# Fitting a nanobody to a mostly polar patch

Polar groups on a protein surface already have a good partner in water, so a binder that covers them must replace the hydrogen bonds it takes away. That is the problem on this face of the abasic site processing protein, where charges and amides mingle with a few leucines across helices, strands and loops.

Here a script makes substitutions in a nanobody, and each trial is compared with the parent sequence, the best design so far. All structures and changes in binding are computed, and none is measured.

The target sequence: MDIFPSDDCPLILSNENELEWRKAKFGMLPPYAKEIAFKYATYNARTETVQQKRSFKHAWLNDQFALIPVEAIYEPKYVNGKAHWYGIFRQDRQPFTLAAIYEETLIDEQKVRSMSLLTINADHHPFMKQFHKPDDEKRSVIVIPDNLRNDWLNCTHTEAKDFFLDMPANEFASMPKAEMKNYD

The starting nanobody: QVQLVESGGGLVQAGGSLRLSCAASGRTDSIFFTGWFRQAPGKEREIVGAINLNKGRTYYADSVRGRVTISRDYAQNTVYLQMNSLKPEDTAVYYCAAALLGWIIDDVLKGNADYWGQGTQVTVSS

Modelled complex:
């Protein structure tokens, strides 16, 4: 399922060690935002700078961690100078979860939940480095394996580095996005 | 415009237990953290613990870790402080406090909050 800016997406939280399914808008609205149409792009939060960025630091410093369940992620791969979109998915075809931060913001006296995906450097990742432009820094979302989901959801921002794991290349596959509809 | 009322204080023997309540009223949907603080005679007010009301995450001072639990009743807008294995040095006035949206937990743990209750006395006899 593709996630687009300002769309609601499923979000998994922990409340007193119980998993809760909620919805959140893709694209963080920091606590100072006054309207849903926030002018800054806040879809991805780089873990290297998240603690200092005004859009993200409140969520980060308050340990507001979440999981985003997905069936695939989509990245451009450059072949002969042209971008070709690829779906990246588990070889066993099971859904997986991505590390995120979230925010609750008052807009017109109503709470609005929003989120950003956390990203790490992937320049040296054996699988993810093949995506994006050849000269651009490679970034990857963070896959949180099933056995670490509760630990991630309940960690502090000082413990969060322990969860910045490389996507396990031998557990994932990719194919052109157009072929995803024909393959099951 | 949030009002906080503590209750449940009293006299208890060392080794005993006590549960304090913090009932919130008014604009309770704006509360992001509820914190518990205490002030013993002649001492500065100190953090006991706090809860993030949206996430449910709890935080505790080292001096009470393992002996206290903060919980909530969402339907009643009430936050509880369960204290076990009480010691005479736990004798203090206990306050609850509310920090609104926008606060960072580190600042709340240092004693920053927007609204405060009147306090409830806890006395632990030896």
């Amino acid at each position: 399922m593709d996630i687009f800016p300002s769309d609601d997406c499923p979000l998994i939280l922990s409340n007193e060690n119980e998993l809760e399914w909620r919805k959140a808008k893709f694209g963080m609205l920091p606590p100072y935002a006054k309207e849903i149409a926030f002018k800054y792009a806040t879809y991805n939060a780089r873990t290297e700078t998240v603690q200092q960025k005004r859009s993200f630091k409140h969520a980060w410093l308050n340990d507001q961690f979440a999981l985003i369940p997905v069936e695939a992620i989509y990245e451009p791969k450059y072949v002969n100078g042209k971008a070709h979109w690829y779906g990246i998915f588990r070889q066993d075809r099971q859904p997986f979860t991505l590390a995120a931060i979230y925010e609750e913001t008052l807009i017109d006296e109503q709470k609005v939940r929003s989120m950003s995906l956390l990203t790490i450097n992937a320049d040296h990742h054996p699988f993810m480095k093949q995506f994006h432009k050849p000269d651009d820094e490679k970034r990857s979302v963070i896959v949180i394996p099933d056995n670490l989901r509760n630990d991630w959801l309940n960690c502090t921002h000082t413990e969060a580095k322990d969860f910045f794991l490389d996507m396990p290349a031998n557990e994932f596959a990719s194919m052109p996005k157009a072929e995803m509809k024909n393959y099951d | 415009q949030v009002q906080l009322v503590e209750s449940g204080g009293g006299l208890v023997q060392a080794g005993g237990s006590l549960r304090l309540s913090c009932a919130a009223s008014g604009r309770t949907d704006s509360i992001f953290f509820t914190g518990w603080f205490r002030q013993a005679p002649g001492k500065e007010r100190e953090i006991v613990g706090a809860i993030n009301l949206n996430k449910g995450r709890t935080y505790y001072a080292d001096s009470v870790r393992g002996r206290v639990t903060i919980s909530r009743d969402y339907a009643q807008n009430t936050v509880y402080l369960q204290m076990n294995s009480l010691k005479p040095e736990d004798t203090a006035v206990y306050y609850c406090a509310a920090a609104l949206l926008g606060w960072i937990i580190d600042d709340v743990l240092k004693g920053n909050a927007d609204y405060w209750g009147q306090g409830t006395q806890v006395t632990v006899s030896s």

Residues are numbered sequentially along each chain, without an antibody scheme. Substitutions are always in the nanobody, whose binding loops are CDR1, CDR2 and CDR3.

## CDR3 and the target helix

What happens when G56S in CDR2 joins I104T in CDR3? The result is a predicted loss. In the parent sequence, G56 only grazes target N15 and E16, while I104 rests against L61 on a target helix. Threonine offers that leucine less nonpolar surface, a possible cause, but the variant cannot be placed reliably on the target, so its contacts are unknown.

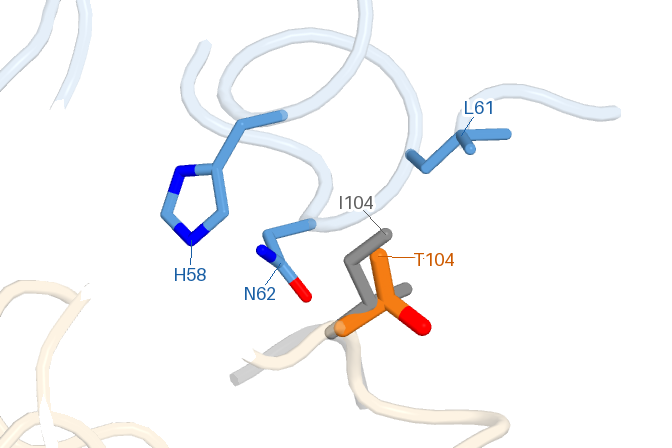
I104T beside target H58, L61 and N62, with the old side chain in gray, the new one in orange and target residues in blue. In every panel, a dashed line is a polar contact in that particular model; the description keeps to bonds found in a majority of the models.

How does CDR3 respond to G102R, W103Y and I104V? The combination is computed to be unfavorable. G102 lies at the edge of target P31 and H58, and the W103 backbone hydrogen-bonds to target H58 and N62. Replacing glycine with bulky arginine might disturb that backbone, although no dependable model of the complex emerges to check this.

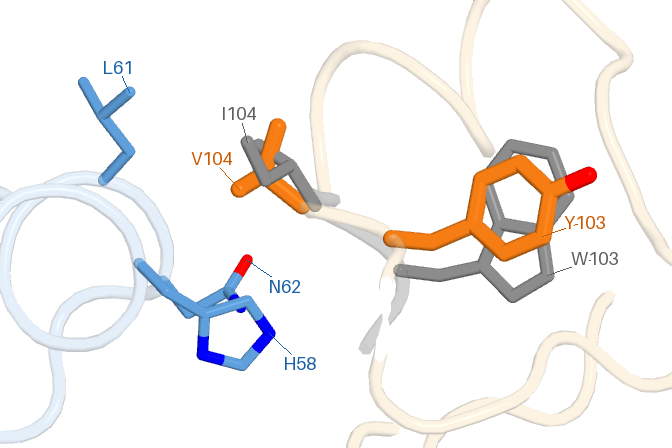
I104V and W103Y near target H58, L61 and N62.

What about pairing I104V with R57N in CDR2? Predicted binding weakens. R57 forms a salt bridge with target D63 and a hydrogen bond to the backbone of target N154. Asparagine lacks arginine's charge and reach, and valine trims the side chain facing target L61. Either could matter, and the new arrangement is uncertain.

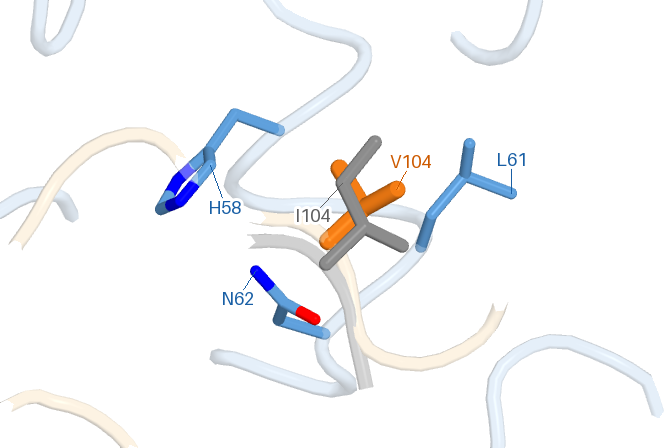
I104V with target H58, L61 and N62.

How do D29S and F33H in CDR1 fare alongside I104Y? They give a predicted loss. The D29 backbone hydrogen-bonds to target K111, F33 leans on target N62, and I104 meets target L61. With all these sites altered and no trustworthy placement of the variant, no single substitution can be blamed.

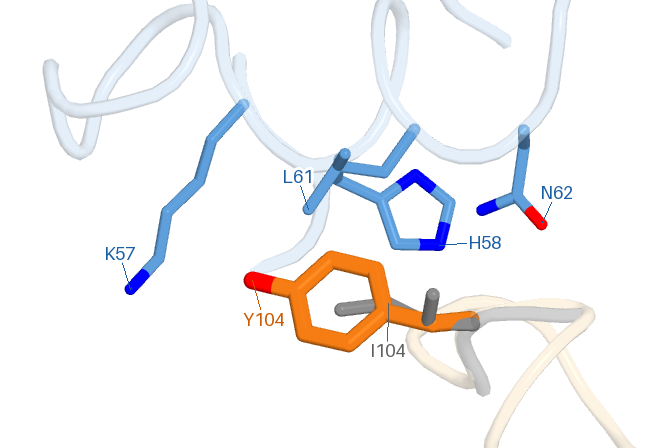
I104Y alongside target K57, H58, L61 and N62.

What do D29Q, N54K and I104H do together? This trial is computed to be unfavorable. Both the D29 backbone and N54 in CDR2 hydrogen-bond to target K111. A lysine at 54 could repel that target lysine, and histidine is a more polar partner for target L61, but the variant's geometry is too uncertain to confirm either idea.

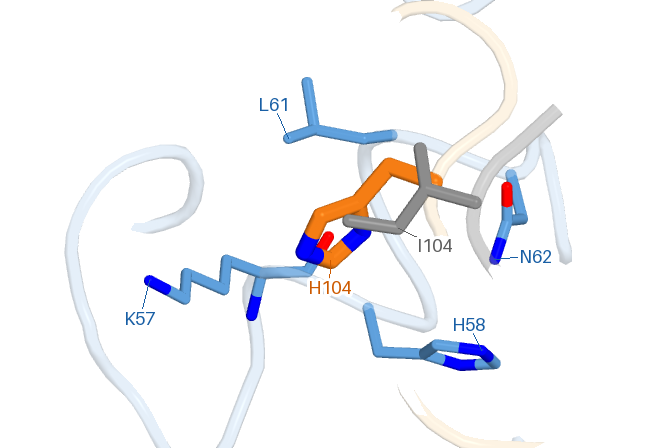
I104H next to target K57, H58, L61 and N62.

## CDR2 around target D63

How does CDR2 take K55G and G56S? A loss is predicted. K55 lies against target D63 and hydrogen-bonds to its backbone, which glycine has no side chain to do. Moving the glycine from 56 to 55 may also change how the loop turns, though the modelling settles on no clear complex.

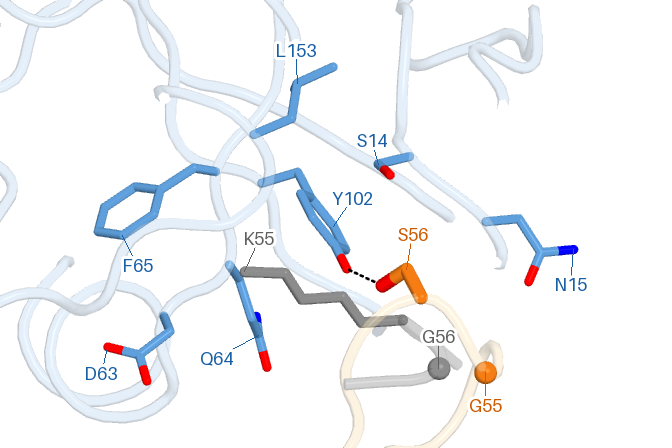
K55G and G56S among target residues including N15, D63, Q64 and L153.

What if R57Y removes an arginine and I105R adds one in CDR3? The exchange is computed to be unfavorable. Tyrosine cannot reproduce the salt bridge from R57 to target D63, and a long, charged side chain might unsettle the hydrogen bond from the I105 backbone to target N62. Neither inference has a reliable new structure behind it. The starting nanobody remains the parent sequence.

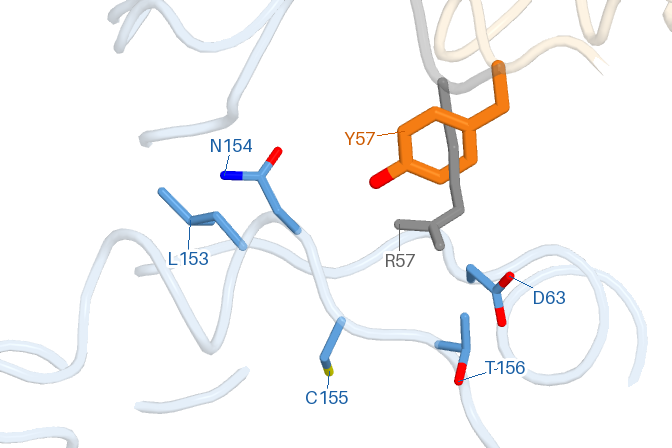
R57Y near target D63, N154 and C155.

## The helix and the neighboring strands

What comes of combining D29F, W103T and I104Y? The result is a predicted gain, and all three enter the parent sequence. Position 29 trades its backbone hydrogen bond to target K111 for packing against target L106, a natural partner for phenylalanine. T103 keeps the backbone hydrogen bonds to target H58 and N62, so these do not require tryptophan. Y104 spreads across target K57, H58 and L61, where isoleucine met only the leucine.

Elsewhere, binder R27 gains a salt bridge to target E109, and binder G102 a backbone hydrogen bond to target H58. Credit belongs to the set, especially since I104Y also appeared in a predicted loss.

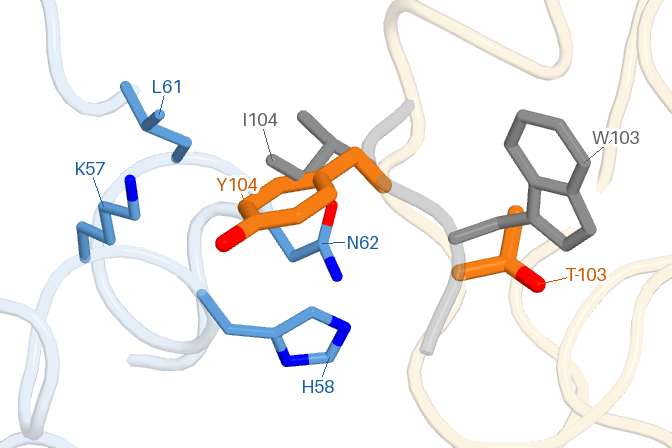
I104Y and W103T with target K57, H58, L61 and N62.

What does N54G do alone? It is computed to be favorable and is carried forward. The hydrogen bond to target K111 disappears, glycine makes no lasting contact, and framework residue R72 loses its salt bridge to target E16. These contacts do not explain the gain. Perhaps glycine lets CDR2 turn with less strain.

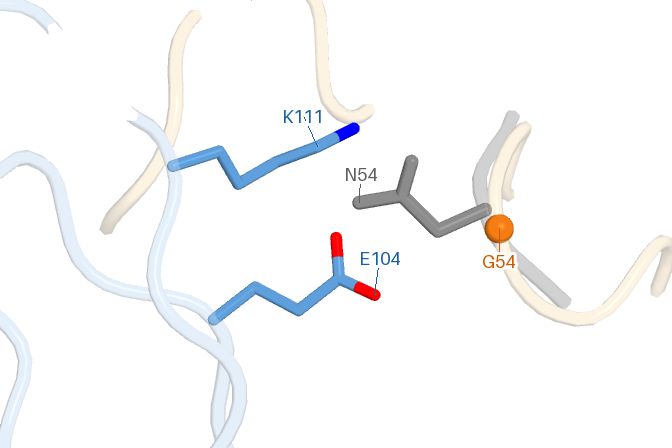
N54G beside target E104 and K111.

## The polar stretch from target N62 to Q64

How does F32W in CDR1 work with R57L? The pair brings a large predicted loss. F32 packs against target H58 and Q64, whereas tryptophan lies against target Q64 and E104 and hydrogen-bonds to the glutamine. L57 touches target D63 but gives up the salt bridge and the hydrogen bonds to the target backbone at N154 and C155. Binder Y59 picks up a hydrogen bond to target D63, and binder Y104 packing against target K57. Losing the arginine plausibly outweighs these additions, though this trial does not isolate it.

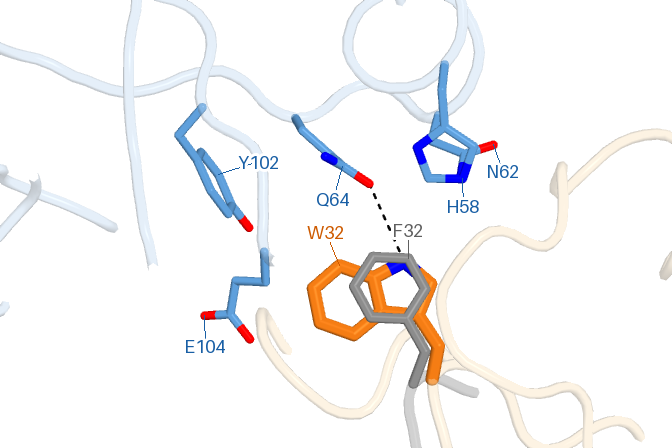
F32W amid target H58, N62, Q64, Y102 and E104.

And if F32W comes with F33E instead? That is computed to be strongly unfavorable. The parent's phenylalanines cover target H58, Q64 and N62. Glutamate at 33 could be costly to strip of water, but the variant has no credible binding geometry. F32W, common to this trial and the previous one, also remains suspect.

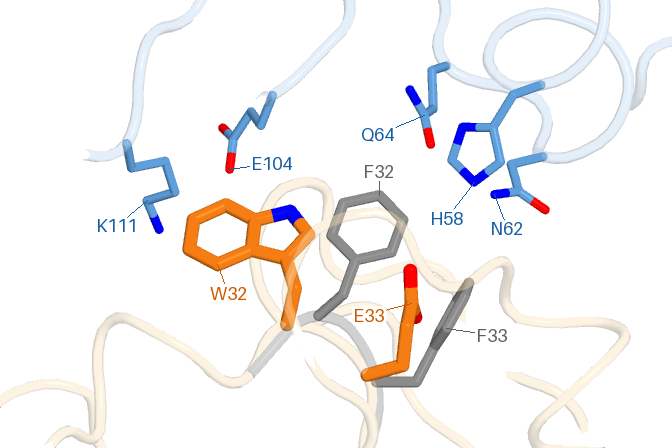
F32W and F33E, overlaid on the parent's pose, near target H58, N62 and Q64.

Where do R57V, Y104M and I105L lead? They lead to a large predicted loss. Valine cannot supply the polar links from R57 to target D63, N154 and C155. Methionine removes the ring lying on target H58 and L61, and leucine alters the residue whose backbone bonds to target N62. The new contacts cannot be resolved, but every replacement of R57 so far has accompanied a loss.

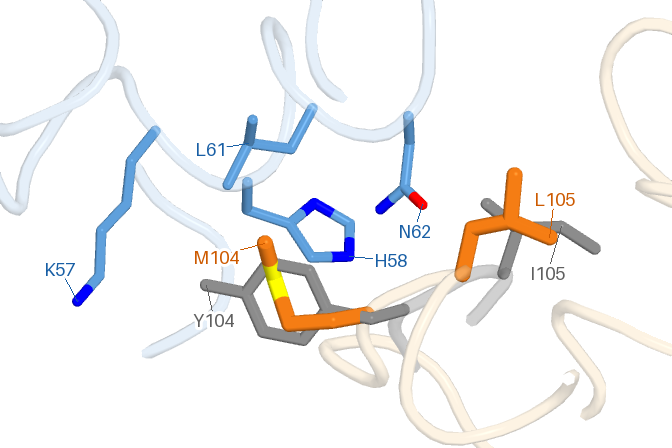
Y104M and I105L by target K57, H58, L61 and N62.

What is the effect of Y59D alone, in CDR2? Predicted binding falls sharply. In the parent sequence Y59 only brushes target N62 and D63, so lost contacts explain little. Aspartate may be repelled by target D63, or the ring may help support the loop. The variant's placement is too doubtful to decide.

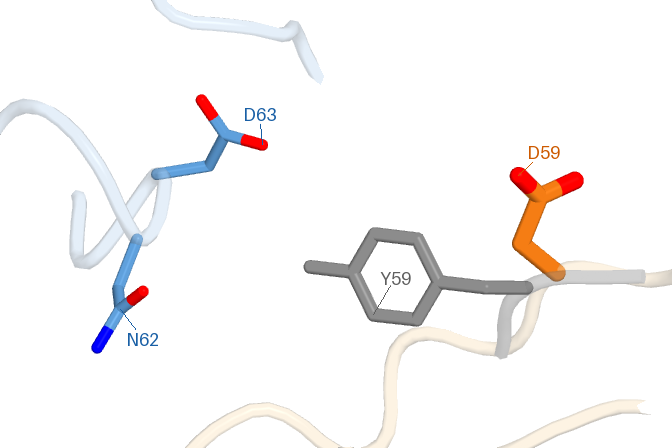
Y59D, overlaid on the parent's pose, beside target N62 and D63.

## CDR2 and target Y102

How do K55N in CDR2 and K110R in CDR3 fare? They are computed to be favorable, and both are kept. K55 hydrogen-bonds to the target backbone at D63 and L153, while the shorter asparagine instead rests against target Y102 and hydrogen-bonds to it. Binder F29 adds packing against target E109, as does binder R57 against target D63. Position 110 makes no steady contact before or after, which suggests, without proving, that K55N matters more.

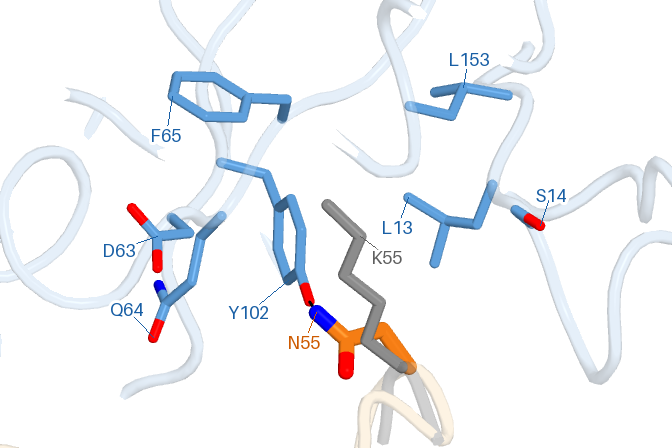
K55N among target residues including D63, Q64, Y102 and L153.

What follows from F32L together with N52R in CDR2? A gain is predicted, and the pair joins the parent sequence. Leucine only skims target H58 and N62, giving up the ring's packing against target H58 and Q64. However, where N52 hardly reached target Q64 and Y102, arginine hydrogen-bonds to both and lies along the glutamine.

Binder N55 leaves target Y102 for a backbone-to-backbone hydrogen bond with target E16, and binder R72 recovers its salt bridge to that glutamate. In CDR1, F33 settles against target N62 while F29 loses its packing against target E109. Arginine's reach is a plausible source of the gain, though neither substitution is tested alone.

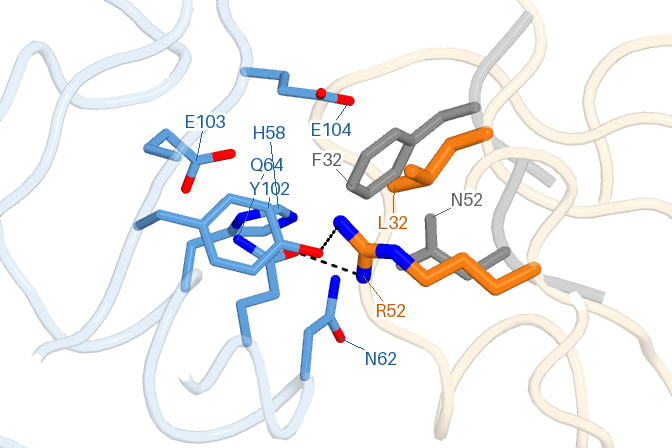
F32L and N52R with target H58, N62, Q64 and Y102.

## What this target asks of a binder

The best design carries D29F, F32L, N52R, N54G, K55N, W103T, I104Y and K110R. It shows a large predicted gain over the start, and its interface is modelled with confidence.

Its sequence: QVQLVESGGGLVQAGGSLRLSCAASGRTFSILFTGWFRQAPGKEREIVGAIRLGNGRTYYADSVRGRVTISRDYAQNTVYLQMNSLKPEDTAVYYCAAALLGTYIDDVLRGNADYWGQGTQVTVSS

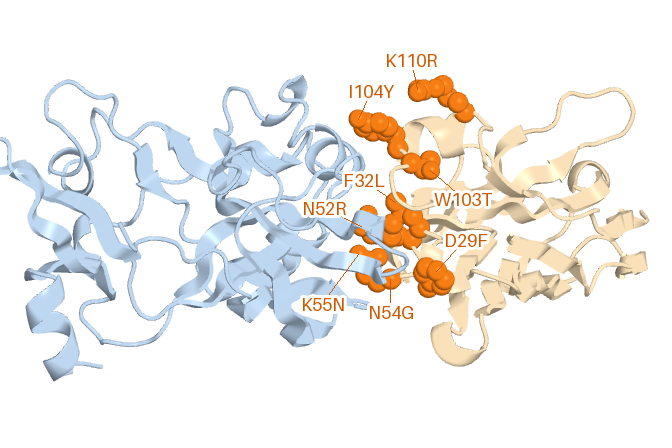
The whole final complex, with the target in pale blue, the binder in pale orange and side chains that differ from the start as orange spheres.

The predictions favor long, positively charged hydrogen-bond donors facing the target's acids and polar groups. Binder R57 joins target D63 to the backbone of N154 and C155, binder R52 reaches target Q64 and Y102, and binder R27 and R72 pair with target E109 and E16, respectively.

Along the helix, they favor a CDR3 whose backbone at 102, 103 and 105 can hydrogen-bond with target H58 and N62. Aromatic and aliphatic side chains supply the packing: binder Y104 against target H58 and L61, F29 against target L106, F33 against target N62, and L101 against target K111. In CDR2, glycine is preferred at 54, and asparagine fits at 55.

The clearest thing to avoid is aspartate at binder position 59, near target D63. Replacing R57, putting tryptophan at 32, making 33 polar or placing serine at 56 also accompanies predicted losses, though always alongside other substitutions.